# Fitting a minibinder to a sulfatase domain

How does a small helical protein grip a surface where greasy patches sit beside charged groups? This site, on a sulfatase N-terminal domain-containing protein from Actinomycetota, mixes hydrophobic strand residues with proline-rich loops and arginines. Burying the former is favorable, but polar groups that lose their water need new partners.

Target sequence: MDVRFGDEQRTIETATALDAVLTEAARRQTLLFLVGDNGTMVVGVGHPTHAVLLYNPNAGRPPMHALGDATADSCELQPPLAFDGRGFFDRCAIPVDRARHAAQAFFESSGGLPSSVVWESEPVVSTAC

Starting minibinder, 89 residues: MKKAKEILAELSESQQYAFKLFKKAVDRGEDASLVFENLLGDPYFAGYASLLIDDPKVIEALRKVNQGGTPSKEEKDYLKEKFKELLKQ

Predicted starting complex, target first:
């Protein structure tokens, strides 16, 4: 599976290699791209407590995002839930360990959306944070 | 296929505002390059943008963006021109 973050591009073949790349990318708050056969999962990494999960289908369908535990349309997390300068509201905040498990499930299924998080196809993005 | 207006209405308020800024710059004949580059960096924008224009070169360039790649200067210029034409409608 091809993985991209910053100026890096790599091919990973094992779950251990994915963990290593997620840890390497998490040195700063950045977006990491897992390129699956039918779409790309985007993981916001490097925040100390939370992540974001997005999915961009290859087909002409809307992008999706995972919902976290928060119910408010607010931007109160510290540090801000932002990756590569793009902010997300608190409803998109996924605990880091749950986001890493979702990324592993996506890898192991060769690009299937994991059932461990709730996905919405409607745009729910904040850039105000 | 949805009209560009309908798809734009599904975006967040800040994404809609960024499109309005781009359209305003285009309408005034100003250099909209920085505003457009900022739009391409939005993780939702590239996904939605691929729905707006049925053009093979646009679709391929946006697939690169959706996968975390960087389009060439020529591809970025092509995207910018196609979005200028779309927003005239």
């Amino acid at each position: 599976m091809d993985v991209r973050f910053g100026d890096e591009q790599r091919t990973i073949e094992t779950a251990t290699a994915l963990d290593a790349v997620l840890t390497e990318a998490a040195r700063r708050q950045t977006l990491l791209f897992l390129v699956g056969d039918n779409g790309t999962m985007v993981v916001g990494v490097g925040h100390p407590t939370h992540a974001v999960l997005l999915y961009n289908p290859n087909a002409g369908r809307p992008p999706m995002h995972a919902l976290g535990d928060a119910t408010a349309d607010s931007c109160e997390l510290q540090p801000p839930l932002a990756f590569d300068g793009r902010g997300f509201f608190d409803r998109c905040a996924i605990p880091v360990d749950r986001a890493r498990h979702a990324a592993q499930a996506f890898f192991e299924s060769s690009g299937g959306l994991p059932s461990s998080v709730v996905w919405e196809s409607e745009p729910v993005v904040s850039t105000a944070c | 296929m949805k009209k560009a207006k309908e798809i734009l209405a599904e975006l967040s308020e800040s994404q809609q505002y960024a499109f309005k800024l781009f359209k305003k710059a285009v309408d005034r004949g100003e250099d909209a390059s920085l505003v457009f580059e900022n739009l391409l960096g939005d993780p939702y924008f590239a996904g939605y943008a691929s729905l707006l224009i049925d053009d093979p070169k646009v679709i391929e360039a946006l697939r690169k963006v959706n996968q975390g790649g960087t389009p060439s200067k020529e591809e970025k210029d092509y995207l910018k021109e196609k979005f200028k034409e779309l927003l005239k409608q």

Nothing here is measured: every structure and outcome is a prediction. Each trial applies script-chosen substitutions to the parent sequence, meaning the best design so far, and only improvements carry forward. Residues belong to the binder unless marked as the target's.

## Helices 4 and 5

Problem 1: Does L51M + Q67R enhance affinity over the parent sequence?

Solution: No, predicted affinity is diminished. Leu51 in helix 4 rests on the target's Gly60–Pro62 loop, and Gln67 in helix 5 on target Val35. The variant has no reliable placement, leaving the cause open.

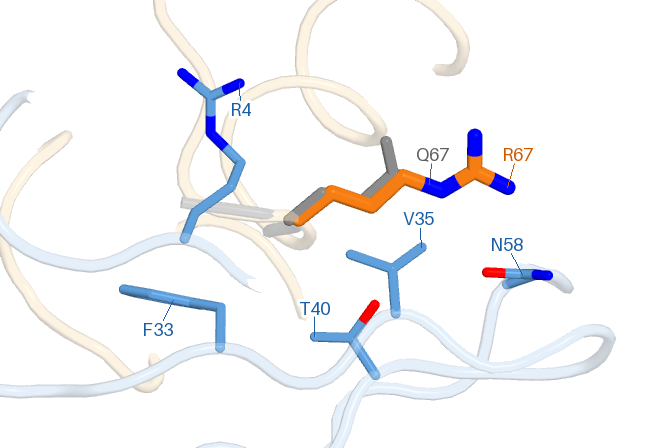
Q67R near target Arg4, Val35 and Thr40, with the old side chain gray, the new one orange and target residues blue. The close-ups each come from a single predicted structure, whose polar contacts are dashed; only those that persist from model to model count as bonds in the text.

Problem 2: Would S12F + L51M + N66K + Q67N bind better or worse?

Solution: Better; predicted binding improves, and all four carry forward. Lys66 keeps the contact with target Asn56 and adds a hydrogen bond to the target's Pro57 backbone. Asn67 stays on target Val35 while bonding to target Thr40 and, through its backbone, target Arg4. These bonds may explain the gain, since Met51 loses target Gly60 and Phe12 has no steady partner.

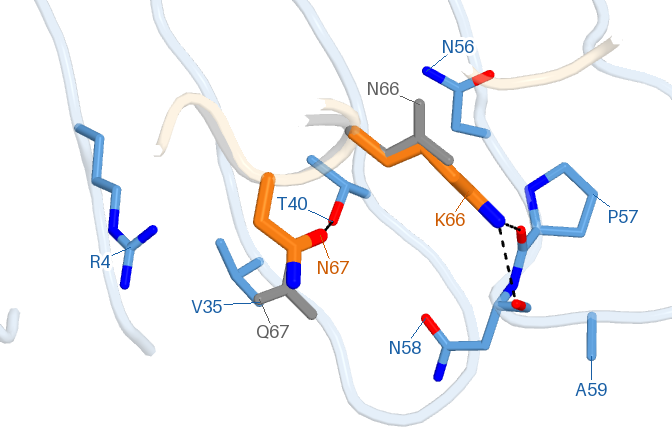
Q67N and N66K beside target Arg4, Thr40, Asn56 and Pro57.

## The loop after helix 3 and its neighbors

Problem 3: Is N38V + D42S a good idea for binding?

Solution: A bad idea; predicted binding drops sharply. In the parent sequence, Asn38's backbone bonds to target Arg86, and loop residue Asp42 to target Ser126. Branched valine might disturb helix 3, or serine might fall short.

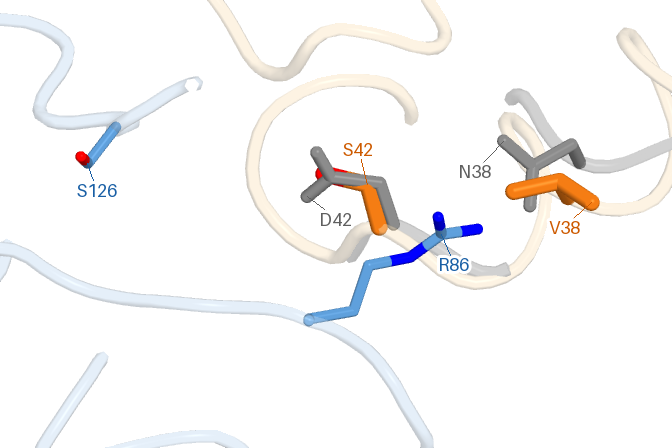
D42S and N38V with target Arg86 and Ser126.

Problem 4: Up, down or flat after Y44F + V65A + K66Y + N67G?

Solution: Far down, by prediction. Tyr44 in helix 4 hydrogen-bonds to the target's His65 and Glu122 backbone. Phenylalanine lacks the hydroxyl, and Gly67 has no amide for target Thr40, though neither loss is tested alone.

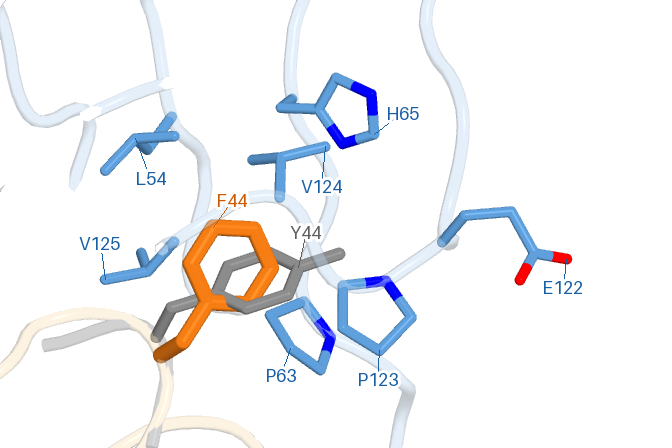
Y44F among target Pro63, His65 and Glu122.

Problem 5: Should N67E + G68A leave binding intact or change it?

Solution: Change it, for the worse, in the model. Glutamate would bring charge against target Val35, where Asn67 is neutral. Alanine may also restrict the loop at Gly68, which only grazes the target.

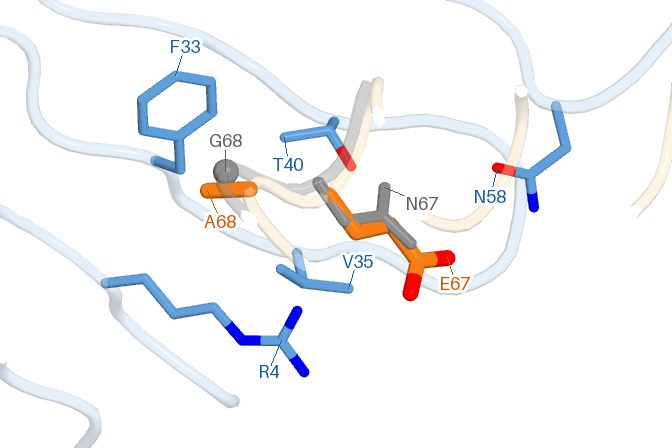
N67E and G68A near target Arg4, Phe33 and Val35.

Problem 6: Does G41E + P43F + K66V + N67Y enhance affinity?

Solution: No, computed affinity is greatly diminished. Gly41's backbone bonds to target Arg86, while Pro43 nestles against target Leu31, Phe33 and Val42. Replacing glycine and proline may reshape this turn, and the bonding side chains of Lys66 and Asn67 go too.

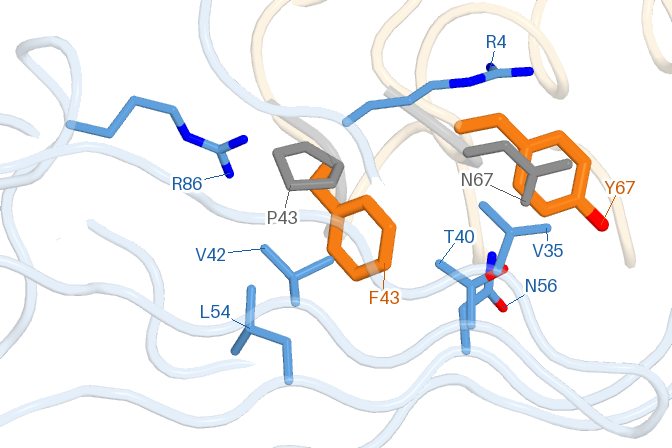
P43F and N67Y with target Val35, Val42 and Leu54.

Problem 7: Would S14E + N38R + M51Q bind better or worse?

Solution: Worse; predicted binding drops. Ser14 touches target Val125, and Met51 lies along target Arg61 and Pro62; both become more polar. Arg38 could also repel target Arg86.

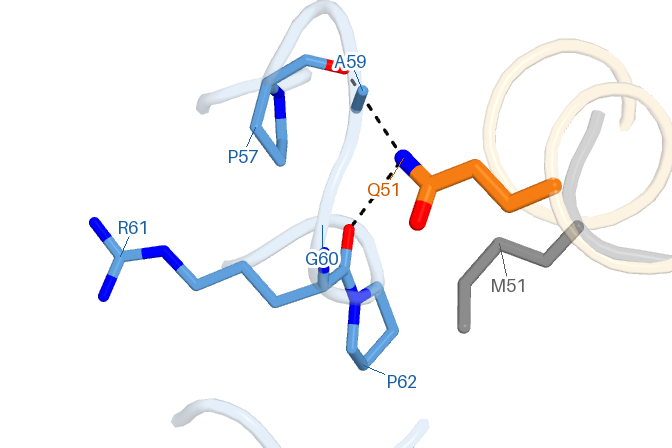
M51Q beside target Gly60, Arg61 and Pro62.

## Against the target's prolines and strands

Problem 8: Is Y48Q + M51V + K66N a good idea?

Solution: A bad one; modelled binding falls steeply. Tyr48 lies against target Pro62, Pro63 and Pro123. Aromatic rings pair well with prolines, so losing this ring is a plausible cause, though the other substitutions may contribute.

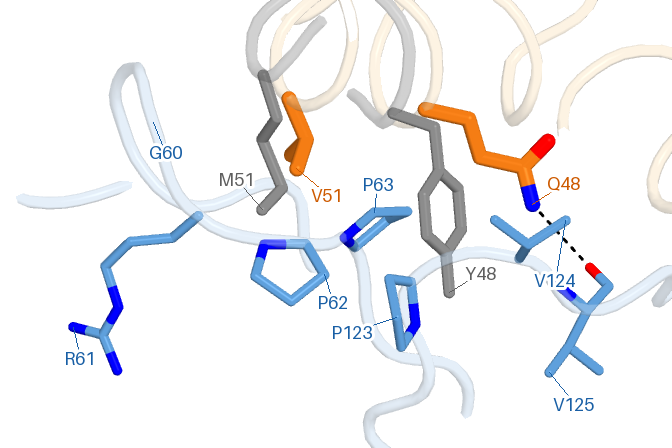
Y48Q and M51V near target Pro62, Pro63 and Pro123.

Problem 9: Up, down or flat after N67Y?

Solution: Far down in the prediction, and here one substitution is responsible. Asn67 fits against target Val35 and bonds to target Thr40. A bulky ring probably cannot occupy that space.

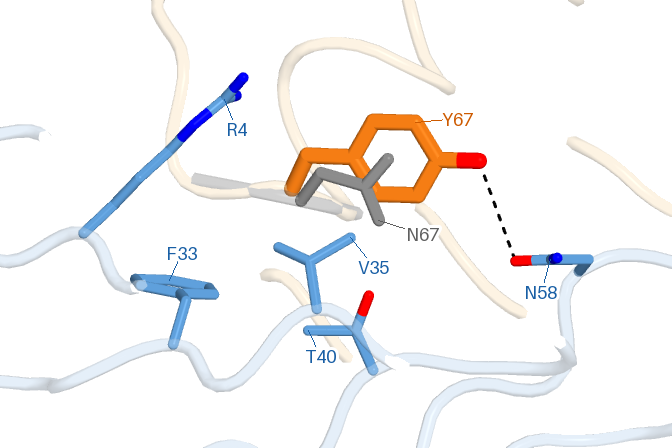
N67Y beside target Phe33, Val35 and Thr40.

Problem 10: Should Y44G + G47E leave binding intact?

Solution: No, it is predicted to get much worse. Glycine removes Tyr44's hydrogen bonds and its packing against target Pro63, Met64 and Pro123. Glu47 may also crowd target Asn56 and Pro63, which Gly47 just brushes.

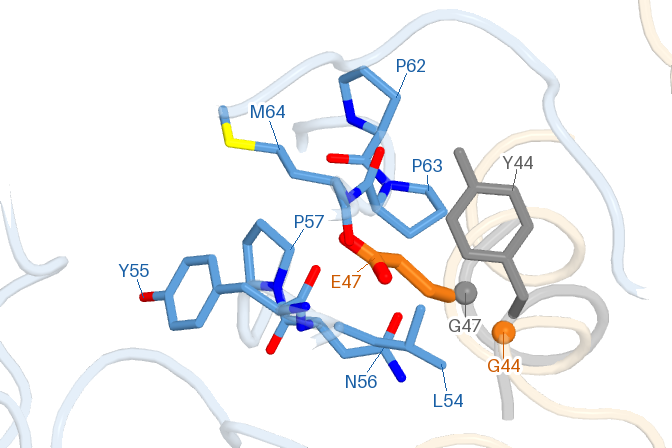
Y44G and G47E laid onto the parent sequence's pose, near target Asn56, Pro63 and Met64.

## Around the rim

Problem 11: Does M1Y + E10F + D42G enhance affinity?

Solution: No, predicted affinity is much diminished. Met1 and Glu10 hardly reach the target, whereas Asp42 contacts target Arg86 and Ser126. Glycine gives up that side chain and may loosen the loop.

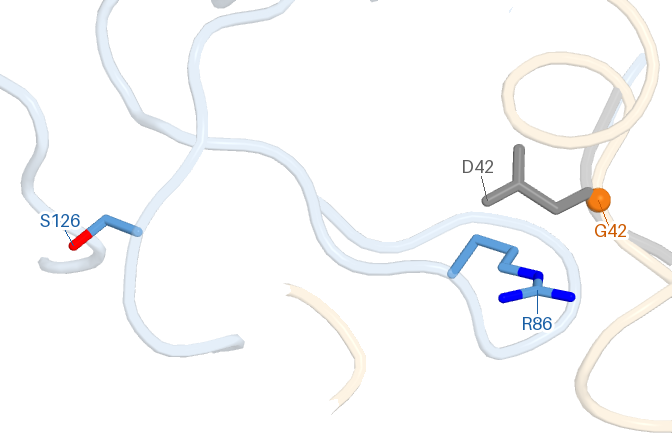
D42G with target Arg86 and Ser126.

Problem 12: Would R63Q + N67Q bind better or worse?

Solution: Better; modelled binding improves, and both join the parent sequence. Arg63 in helix 5 has no lasting contact, but Gln63 hydrogen-bonds to target Asn58. Gln67 retains target Arg4 and Val35 while losing the bond to target Thr40, suggesting that bond is dispensable.

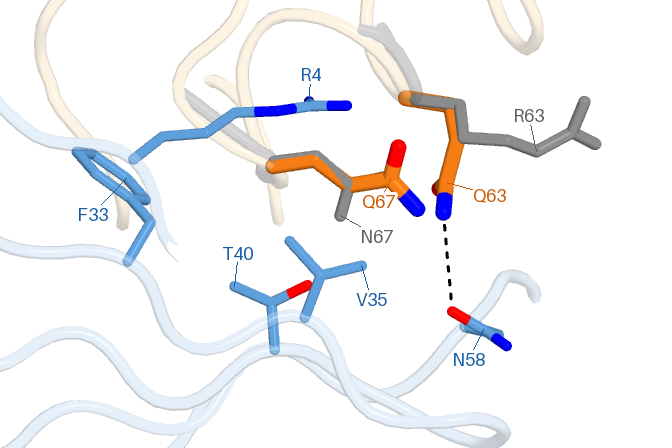
N67Q and R63Q near target Val35, Thr40 and Asn58.

Problem 13: Is Y48S + G68D a good idea?

Solution: A bad idea; expected binding plunges. Serine is probably too small to replace Tyr48 against target Pro63 and Pro123, and aspartate may strain the loop at Gly68.

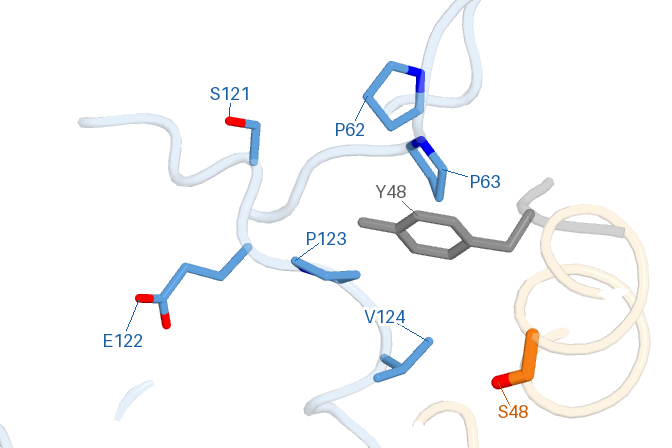
Y48S laid onto the parent sequence's pose, beside target Pro62, Pro63 and Pro123.

Problem 14: Up, down or flat after L11I + D42A + Q67G?

Solution: Down, by prediction. Gly67 keeps the backbone bond to target Arg4 but loses target Val35, a plausible cost. Ala42 leans on target Arg86, and position 11 has no steady contact before or after.

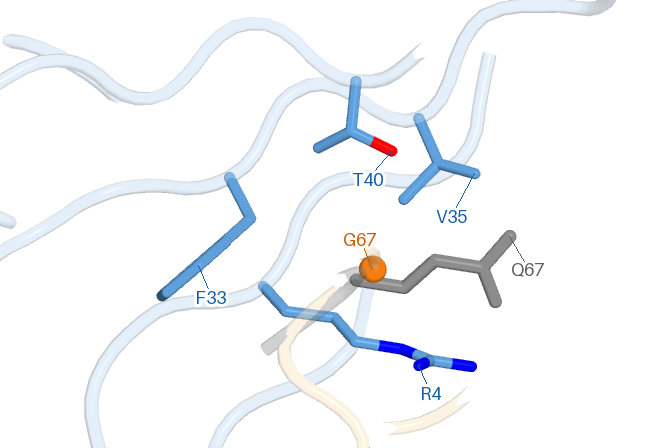
Q67G near target Arg4 and Val35.

Problem 15: Should D42N + P43R leave binding intact?

Solution: No, computed binding changes greatly for the worse. Asp42 only skims the target here, but Pro43 sits on target Leu31 and Leu54. That greasy patch seems a poor home for arginine.

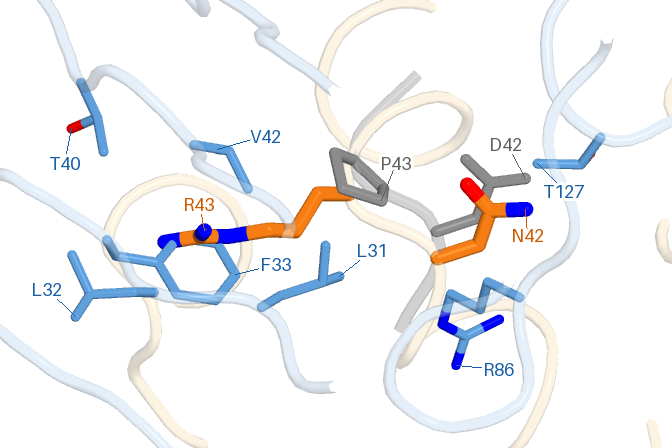
P43R and D42N laid onto the parent sequence's pose, near target Leu31, Phe33 and Arg86.

## Helix ends and adjoining loops

Problem 16: Does M51V + K66L + G69L enhance affinity?

Solution: Yes, predicted affinity is enhanced, and all three are kept. Val51 adds contact with target Gly60. Leu66 trades the bond to target Pro57 for a backbone bond to target Asn56 and packing against target Ala59. Leu69 settles against target Arg4, which glycine only grazes. Added nonpolar contact may be the shared benefit.

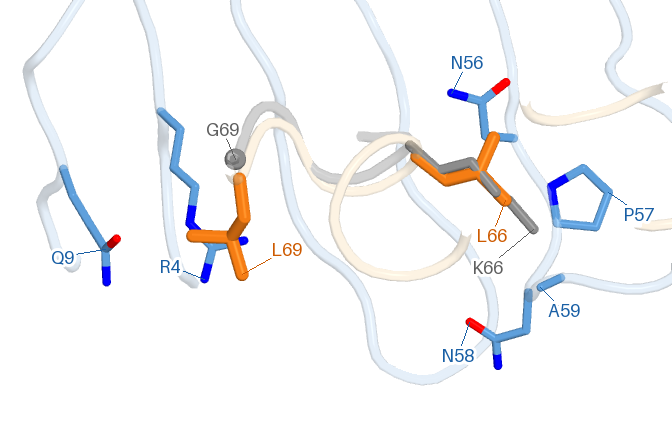
K66L and G69L with target Arg4, Asn56 and Ala59.

Problem 17: Would Y48W + L66D + L69P bind better or worse?

Solution: Far worse, the model predicts. Tryptophan may overfill Tyr48's place among the target's prolines, Asp66 puts charge where leucine meets target Ala59, and Pro69 may bend the loop away from target Arg4. With no dependable pose, these remain guesses.

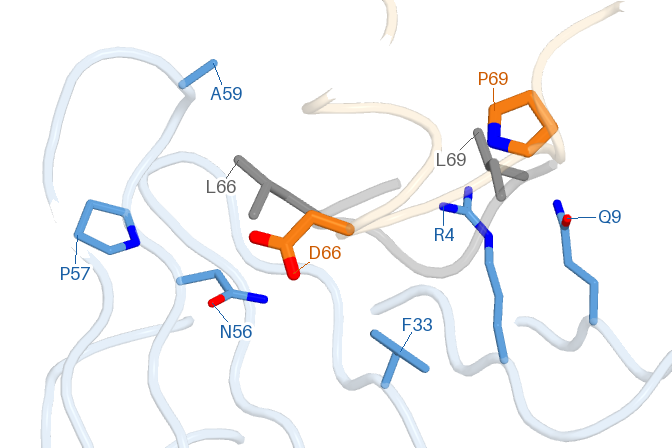
L66D and L69P laid onto the parent sequence's pose, near target Arg4, Asn56 and Ala59.

Problem 18: Is Q15E a good idea?

Solution: A good idea; predicted affinity rises, and the substitution stays. Neither residue at this loop position steadily touches the target. Elsewhere, Lys2 gains contact with target Glu122, while Asp42 and Tyr44 lose contacts with target Ser126. These shifts do not clearly explain the gain.

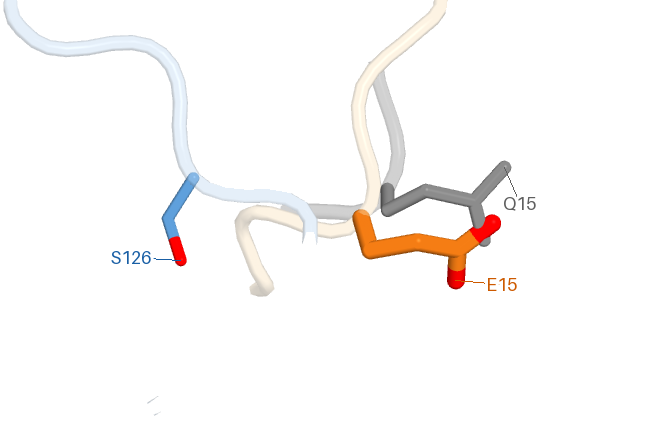
Q15E with target Ser126.

## The whole interface

The best design comes from trial 18 and is predicted to bind far better than the start, with a confidently modelled interface. It carries S12F + Q15E + L51V + R63Q + N66L + G69L, with position 67 back at glutamine.

Final sequence: MKKAKEILAELFESEQYAFKLFKKAVDRGEDASLVFENLLGDPYFAGYASVLIDDPKVIEALQKVLQGLTPSKEEKDYLKEKFKELLKQ

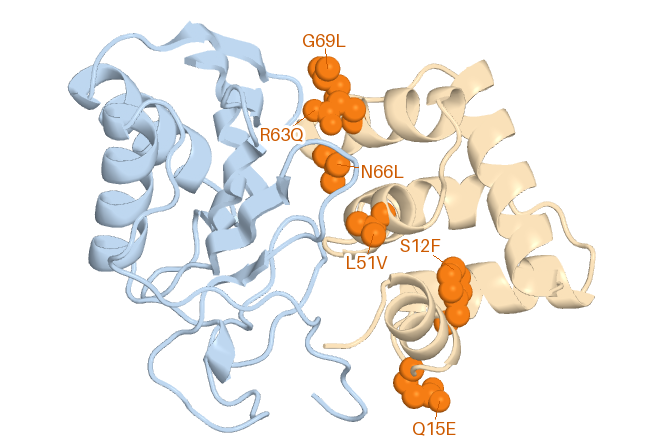
The final complex, with the target pale blue, the binder pale orange and side chains that differ from the start as orange spheres.

## What this target wants

The predictions favor tyrosines at the center: Tyr44 bonding to target His65, and Tyr48 against the target's prolines. Nearby, Pro43 covers target Leu54 and Phe88, while Asn38 and Gly41 hold target Arg86. Every variant replacing one of these binder residues, or Asp42 or Gly68, fares worse, though always with other substitutions present.

Around that center, the models favor aliphatic side chains at 51, 66 and 69, and neutral amides at 63 and 67, facing target Asn58 and Val35 respectively. Those gains come in groups; only glutamate at 15 helps in a trial of its own.

The clearest thing to avoid is tyrosine at 67. More tentatively, the predictions discourage shrinking either central tyrosine, placing charge at 43 or 67 against the target's hydrophobic strand residues, and putting aspartate at 66.